Designing a minibinder against a PIN domain-containing protein

The target was a PIN domain-containing protein from Thermodesulfobacteriales, and the starting design was a helical minibinder of 63 residues.

Target sequence: MKSLVVVDTNVIIRYLIGDHPEHFEKARTFWEQVKLGKVQAFIPESVLAETVYVLLKVYGVPKEKAVEKLSQLLDYKGLEGELAVYREALVLFGARKVDIVDAIVLAWGNVKGYRPFSFDRDVARN

Starting design: MSPEERERKLREIEEEFQRRTAALYAEFDALGGETNPEVKAEYEKKYGAAWIVSYDAEKAARQ

Predicted structure:
């Protein structure tokens, strides 16, 4: 049987970084099941944004490495939601001088055809 | 490199990462661990740095 699980930021961070040994083992077991499609998981948009912040600002992970790891995670079979938007946001975040929230706004526009309305020049110009 | 040599290198990288981070954890714990925000922040920074070294080494070994 499969169940849908909503994850928080630390479930992702403990898996990708691993600096809490007990939590890492539990997160690894969970994420391996998601990878194989045995468990279905949902990452809220706010959790994706916070995860990027924590990787960069707390752990000092360079932007391009964070994008690579999160993009790989987003390919896990059991992930659900607006994954095309998330993937586009990570591409834009990696390629441009925008923060992750602005990248998400642009990604909604690119993927869904919505027109962004923003006071940020880098977002509004697109 | 051969598949066997790659697996040996990847195992060595993981073992070195585990050795470095075990030492970081021991220092973190000895200095108050989770109960001291400055100690925790320094641990997270040092752990992140070790993680990046391991990431780069693994990527190089897989090329």
């Amino acid at each position: 049987m499969k169940s849908l699980v909503v994850v928080d930021t630390n479930v992702i961070i403990r898996y990708l970084i691993g600096d809490h040994p007990e939590h890492f083992e539990k997160a690894r077991t969970f994420w391996e099941q998601v990878k194989l499609g045995k468990v279905q998981a949902f990452i809220p948009e706010s959790v994706l944004a916070e995860t990027v912040y924590v990787l960069l600002k707390v752990y000092g992970v360079p932007k391009e490495k964070a994008v690579e790891k999160l993009s790989q995670l987003l390919d896990y079979k059991g992930l659900e939601g607006e994954l095309a938007v998330y993937r586009e946001a990570l591409v834009l975040f990696g390629a441009r001088k925008v923060d992750i929230v602005d990248a998400i706004v642009l990604a909604w526009g690119n993927v869904k055809g919505y027109r962004p309305f923003s006071f940020d020049r880098d977002v509004a110009r697109n | 490199m051969s598949p066997e040599e790659r697996e040996r290198k990847l195992r060595e990288i993981e073992e070195e990462f585990q050795r470095r981070t075990a030492a970081l954890y021991a220092e973190f714990d000895a200095l108050g661990g989770e109960t001291n925000p400055e100690v925790k922040a320094e641990y997270e920074k040092k752990y992140g740095a070790a993680w990046i070294v391991s990431y780069d080494a693994e990527k190089a070994a897989r090329q």

The binder met the target mainly through its second helix. Toward one end of the interface, its Tyr43 and Tyr47 lay against the target's stretch from Ile17 to Asp19, while its Glu44 rested on target Val58 and Tyr59. Farther along, binder Trp51 and Ile52 covered a patch that included target Ile17, Val61 and Pro62. Binder Tyr55, Asp56 and Lys59 then faced a charged target helix bearing Lys65, Glu68 and Lys69. From the binder's first helix, Tyr25 leaned on target Pro21.

All structures here were computed, and every effect on binding is a prediction drawn from them, not a measurement. Each candidate was made from the running best, initially the starting design, and compared with it.

1. The edit T35N changed a binder loop threonine that had no lasting contact with the target. The candidate came out ahead in the prediction and became the running best. Asn35 made no lasting contact either, so the interface did not explain the gain. Asparagine readily adopts turn conformations and may have suited the loop better.

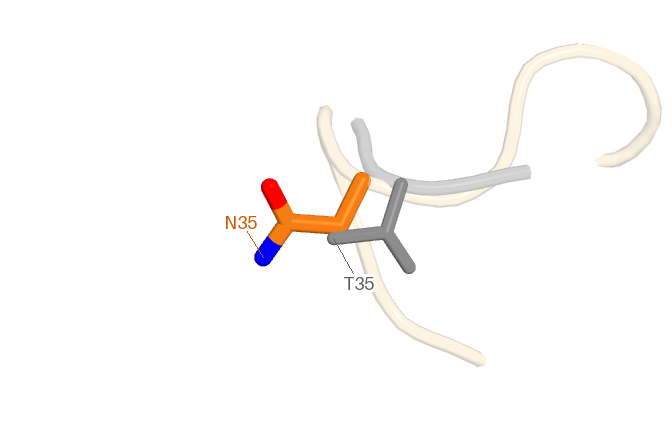
The T35N site, with no target residue near enough to draw; close-ups show the old side chain in gray, the new one in orange and target residues in blue. In every panel, a dashed line is a polar contact in that particular model; the text follows the consensus of the predictions, so the two can differ.

2. D56V replaced the aspartate on the binder's second helix that formed a salt bridge with target Lys65. In the prediction this candidate fell far behind, and it was dropped. No reliable bound arrangement emerged, so its contacts could not be read. Valine offers a lysine no countercharge, and its branched side chain is less comfortable in a helix; either could have mattered.

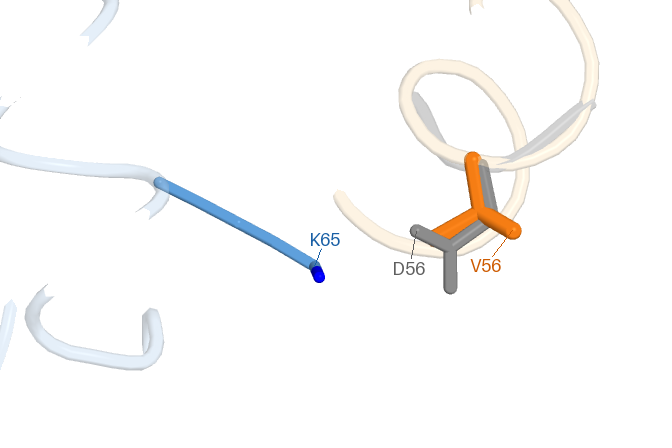
D56V beside target Lys65, with the variant laid onto the earlier design's pose.

3. D56S put a small polar residue in place of the same partner of target Lys65. It came out far behind in the prediction, again with no dependable placement on the target, and Asp56 stayed. Serine can form hydrogen bonds but is short and neutral. Since both a polar and a nonpolar replacement fared badly, the likeliest common cause was the loss of the negative charge.

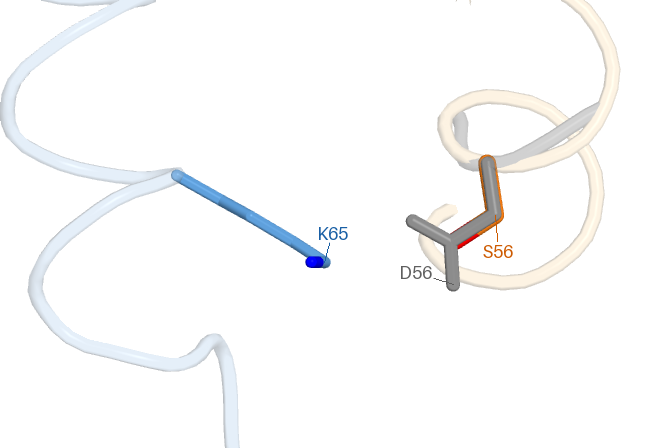
D56S near target Lys65, with the variant superimposed on the earlier design's pose.

4. G48Y introduced an aromatic ring on the second helix, where the binder's glycine only grazed target Tyr59. The prediction put the candidate far behind, and it was set aside. Its position on the target was too uncertain to describe. Gly48 faced the target's segment from Tyr59 to Pro62, and its lack of a side chain probably allowed a close approach that tyrosine obstructed.

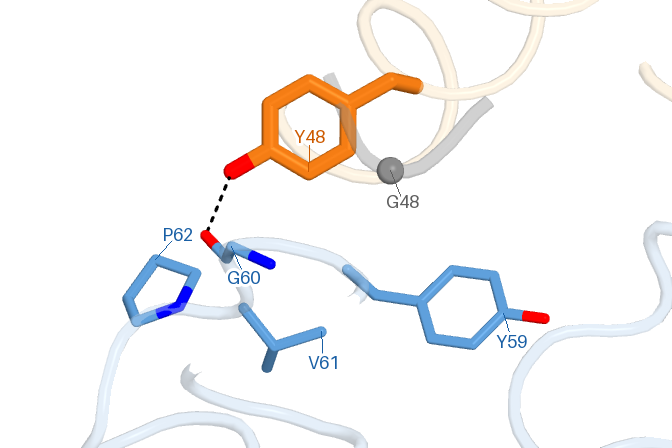
G48Y with target Tyr59, Gly60, Val61 and Pro62.

5. Y47F removed the hydroxyl from a binder tyrosine that lay against target Ile17, Gly18 and Asp19 and hydrogen-bonded to the Gly18 backbone. This candidate came out ahead in the prediction and took over as the running best. Phe47 sat against target Asp19 and Tyr59, and the surrounding contacts shifted. On the binder's first helix, Phe17 now reached target Ile17, Gln18 reached target Phe24, and Tyr25 reached target His20. Binder Tyr43 lost its hydrogen bond and packing with target Asp19, while binder Glu44 no longer lay near that like charge. Giving up the hydroxyl may have let the binder settle with its first helix more engaged and with less repulsion.

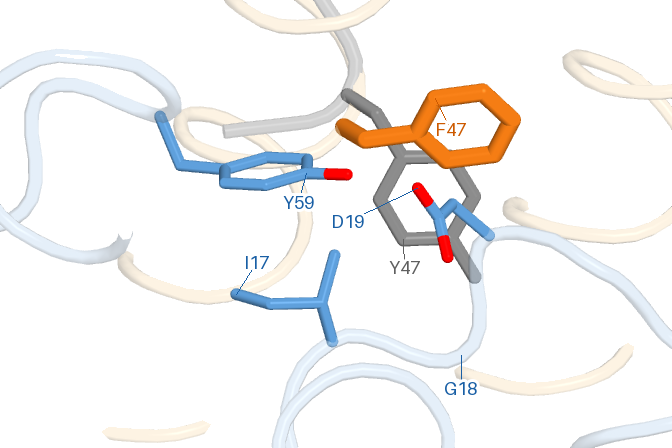
Y47F among target Ile17, Gly18, Asp19 and Tyr59.

6. E44Q+Y55F altered two sites on the second helix. Binder Glu44 had rested on target Val58 and Tyr59, and binder Tyr55 had lain along target Lys65 while hydrogen-bonding to Glu68. The pair moved ahead in the prediction, and both edits were carried forward. Gln44 kept the same neighbors, Phe55 lay across target Lys65, Glu68 and Lys69, and binder Phe47 gained contact with target Ile17. A neutral amide may have been easier to place against nonpolar groups, and a plain ring may have fitted well over the hydrocarbon stems of the charged residues. Neither edit was tested alone, so the credit could not be divided.

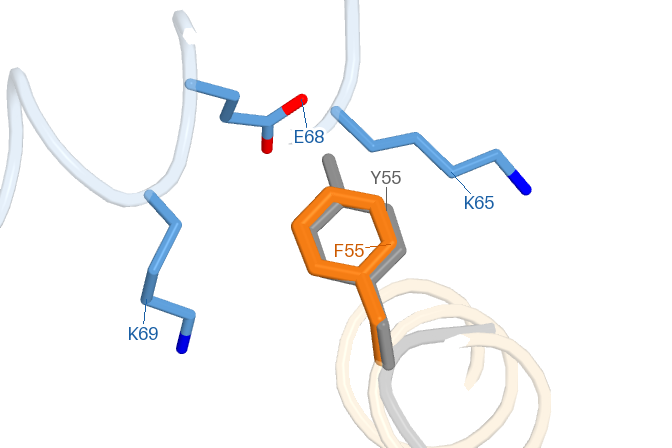
Y55F with target Lys65, Glu68 and Lys69.

7. G48V+E58V placed valines at the binder glycine that skimmed target Tyr59 and at the binder glutamate that, in the running best, formed a salt bridge with target Lys69. The candidate came out far behind in the prediction and was discarded. Val48 pressed on target Tyr59 and Val61, while Val58 of the binder had no stable partner. Binder Phe17 lost target Ile17, Gln44 lost target Val58, and Lys45 lost its hydrogen bond to the backbone of target Lys57. Added bulk at position 48 may have wedged the surfaces apart, consistent with G48Y, but the missing salt bridge could also have contributed.

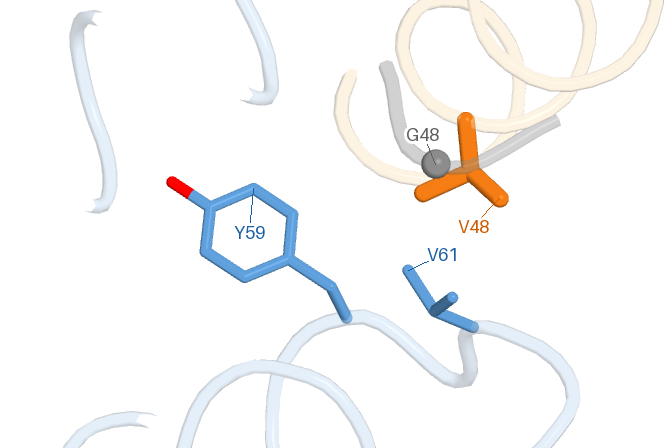
G48V next to target Tyr59 and Val61.

8. F17Y added a hydroxyl to the first-helix phenylalanine that touched target Ile17. The prediction left it about level with the running best, which was retained. Tyr17 kept that contact and added a hydrogen bond to the backbone of the same isoleucine, but binder Gln18 lost touch with target Phe24. The changes may have offset each other, and a new hydrogen bond often gains little because its partners must first give up water.

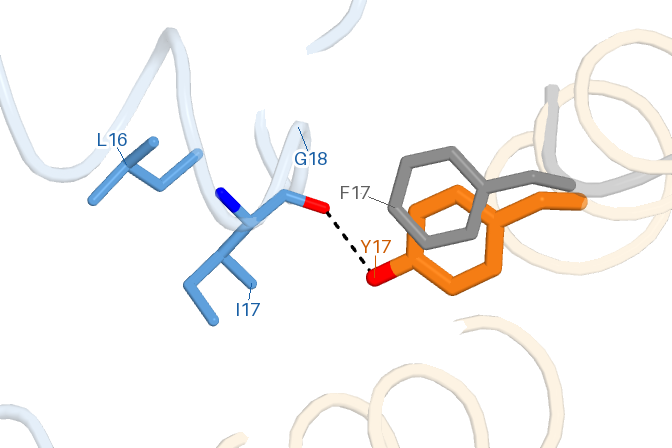
F17Y beside target Leu16, Ile17 and Gly18.

9. F55A cut back to a methyl group the binder ring that spanned target Lys65, Glu68 and Lys69. This left the candidate far behind in the prediction, and Phe55 was kept. Ala55 maintained no contact with the target. Lysine and glutamate carry their charges at the ends of hydrocarbon chains, and those chains apparently formed a valuable packing surface that an aromatic ring could cover and alanine could not reach.

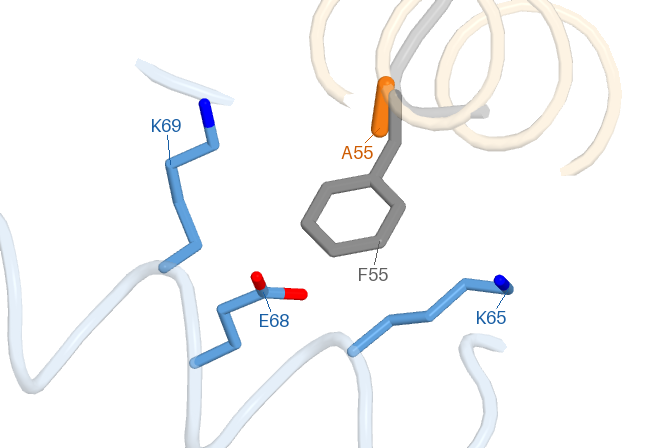
F55A opposite target Lys65, Glu68 and Lys69.

10. F47Y+E58S restored the hydroxyl to the binder ring lying against target Ile17, Asp19 and Tyr59, and replaced the binder glutamate paired with target Lys69. The combination came out behind in the prediction and was not kept. Tyr47 recovered its hydrogen bond to the backbone of target Gly18, binder Tyr43 returned to target Asp19, and binder Gln44 hydrogen-bonded to target Tyr59. However, Ser58 found no steady partner, binder Phe17 and Gln18 lost their target contacts, and binder Lys45 lost its bond to the backbone of target Lys57. This largely reversed the shift seen with Y47F, suggesting that tyrosine favored a less productive seating. The cost of losing Glu58 could not be separated from that effect.

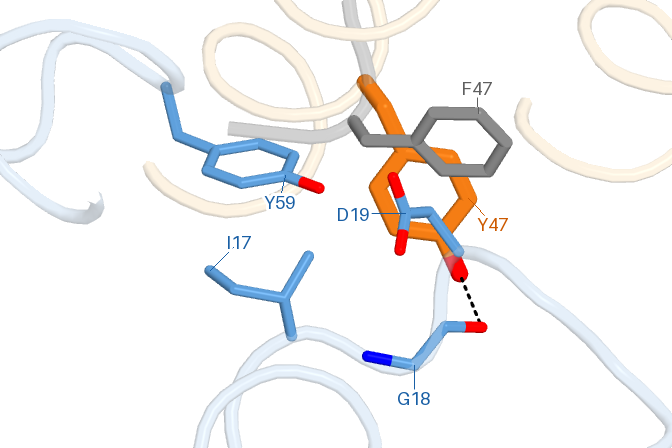
F47Y among target Ile17, Gly18, Asp19 and Tyr59.

11. E14D shortened a glutamate on the binder's first helix that only brushed target Phe24. The candidate came out about even in the prediction, so Glu14 remained. Asp14 formed a salt bridge with target Arg28. That pair lay at the edge of the interface, where competition from water may have left it little value.

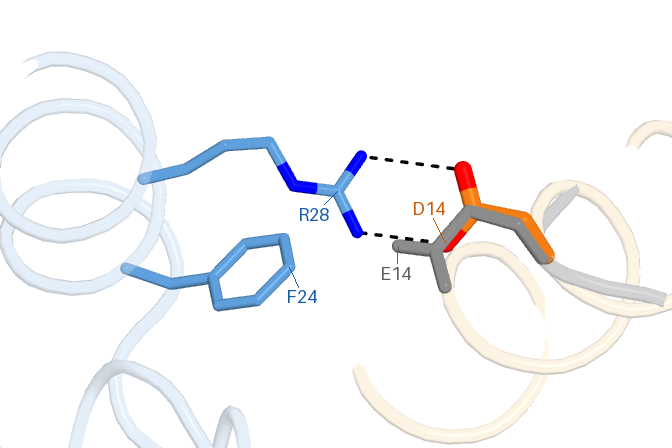
E14D near target Phe24 and Arg28.

12. Q18L exchanged the binder glutamine resting on target Phe24 for a hydrophobic leucine. It was neither clearly ahead nor behind in the prediction, and the running best stood. Leu18 still rested on Phe24; binder Glu14 gained a salt bridge with target Arg28, and binder Phe17 lost contact with target Ile17. Glutamine's own methylene groups may already have supplied the packing this site could use.

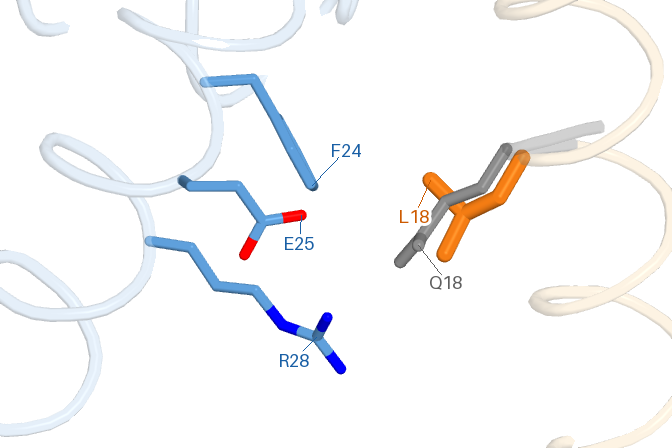
Q18L with target Phe24, Glu25 and Arg28.

13. K45I replaced a binder lysine that hydrogen-bonded to the backbone of target Lys57 and Val58 and also lay against that valine. The prediction showed essentially no change, and the edit was not adopted. Ile45 only skimmed target Val58, Tyr59 and Gly60. The lysine's hydrogen bonds thus seemed dispensable, perhaps because water could satisfy the same backbone groups.

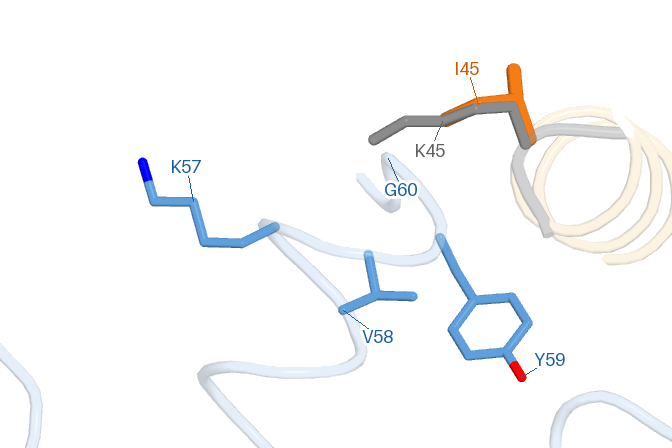
K45I beside target Lys57, Val58, Tyr59 and Gly60.

14. A22Q lengthened a first-helix alanine that made only glancing contact with target Pro21. The two designs came out roughly level in the prediction, and Ala22 was retained. Gln22 engaged the proline no more closely, so its extra atoms probably extended into solvent.

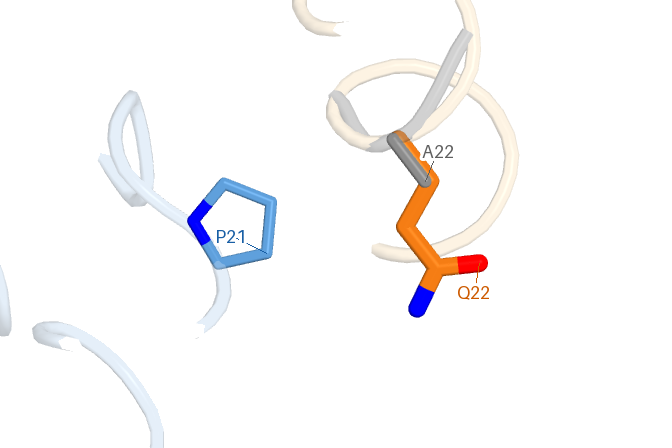
A22Q near target Pro21.

15. Q18I returned to the binder glutamine on target Phe24, this time with a residue branched close to the backbone. The candidate drew about even in the prediction and was not carried forward. Ile18 kept the Phe24 contact, binder Glu14 paired with target Arg28, and binder Phe17 added contact with target Gly18. With glutamine, leucine and isoleucine performing alike, the site appeared indifferent to polarity among side chains of this size.

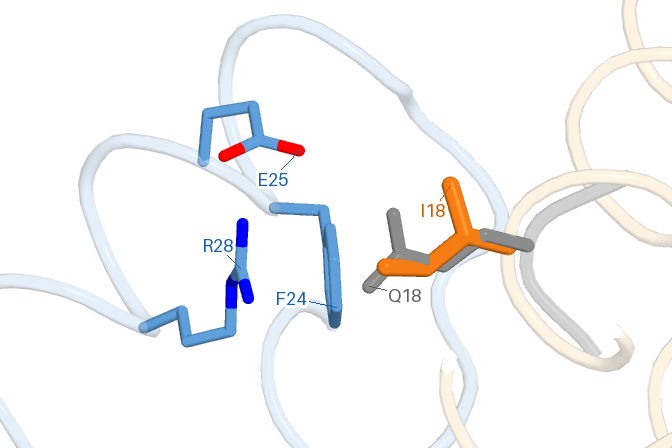
Q18I with target Phe24, Glu25 and Arg28.

16. W51F put a smaller ring in place of the binder tryptophan that lay against target Ile17, Val61, Lys65 and Lys69 and hydrogen-bonded to the backbone of Leu16. In the prediction it held about level, leaving the running best unchanged. Phe51 lost the hydrogen bond and the Lys65 contact but packed against target Leu16, Ile17, Val61 and Lys69. Binder Glu14 also paired with target Arg28, and binder Phe47 touched target Gly18. Covering this largely nonpolar patch seemed to matter more than the hydrogen bond.

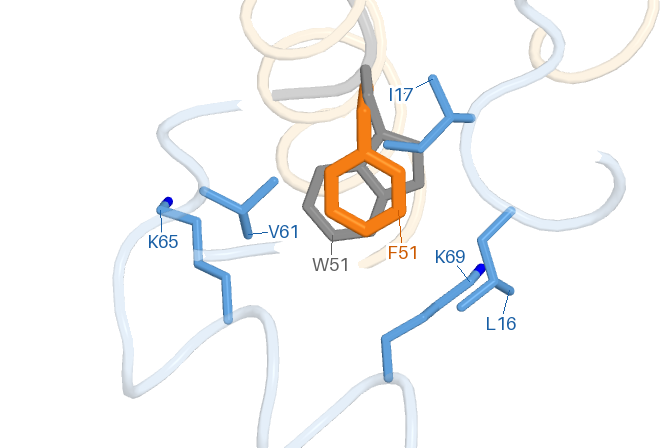
W51F among target Leu16, Ile17, Val61, Lys65 and Lys69.

17. W51Q replaced the same tryptophan, with its broad packing and its bond to the backbone of target Leu16, by a flexible polar residue. The candidate came out far behind in the prediction, and Trp51 stayed. Gln51 touched only target Ile17. Binder Phe17 gained contact with target Gly18, and binder Glu14 paired with target Arg28 but also approached the like charge of target Glu32. Since phenylalanine had been tolerated, the likely cause was the loss of a broad hydrophobic surface at the center of the interface.

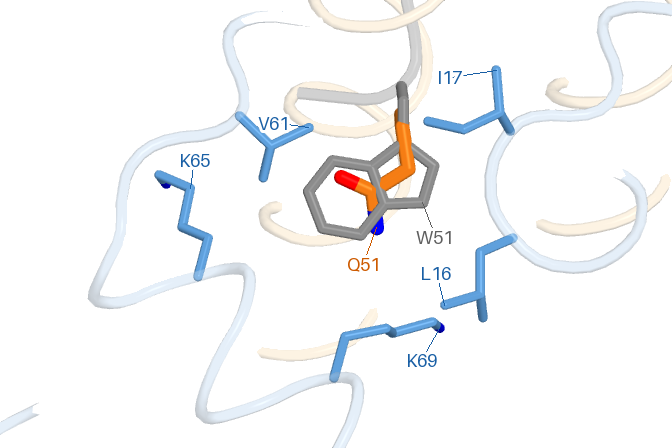
W51Q among target Leu16, Ile17, Val61, Lys65 and Lys69.

The best design overall was candidate 6, carrying T35N+E44Q+Y47F+Y55F. It came out far ahead of the starting design in the prediction, and its interface was modeled with confidence.

Final design: MSPEERERKLREIEEEFQRRTAALYAEFDALGGENNPEVKAEYQKKFGAAWIVSFDAEKAARQ

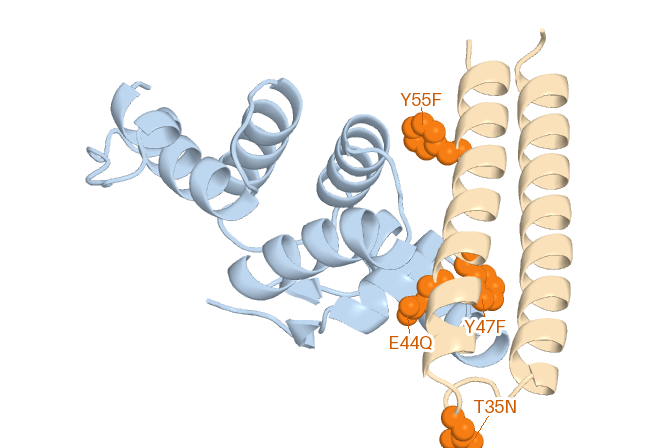
The whole final complex, with the target in pale blue, the binder in pale orange and the side chains that differ from the start as orange spheres.

Against this target, the predictions favored an interface carried by aromatic residues on the binder's second helix. Position 51 needed a large ring, tryptophan or phenylalanine, over target Ile17 and Val61. Position 55 called for a ring across the stems of target Lys65, Glu68 and Lys69, and position 47 did better with phenylalanine than with tyrosine. Aspartate at binder position 56, paired with target Lys65, was strongly preferred, and glycine appeared the safest choice at position 48. The best design also kept binder Glu58 and Lys59 opposite target Lys69 and Glu68, and it carried Gln44, although none of these was tested alone. Asn35 helped from outside the interface, while binder positions 14, 17, 18, 22 and 45 accepted the substitutions tried without clear benefit. The predictions argued against adding bulk at position 48, removing the charge at 56, giving up the rings at 51 or 55, and assuming that an extra hydrogen bond or a peripheral salt bridge would improve a design.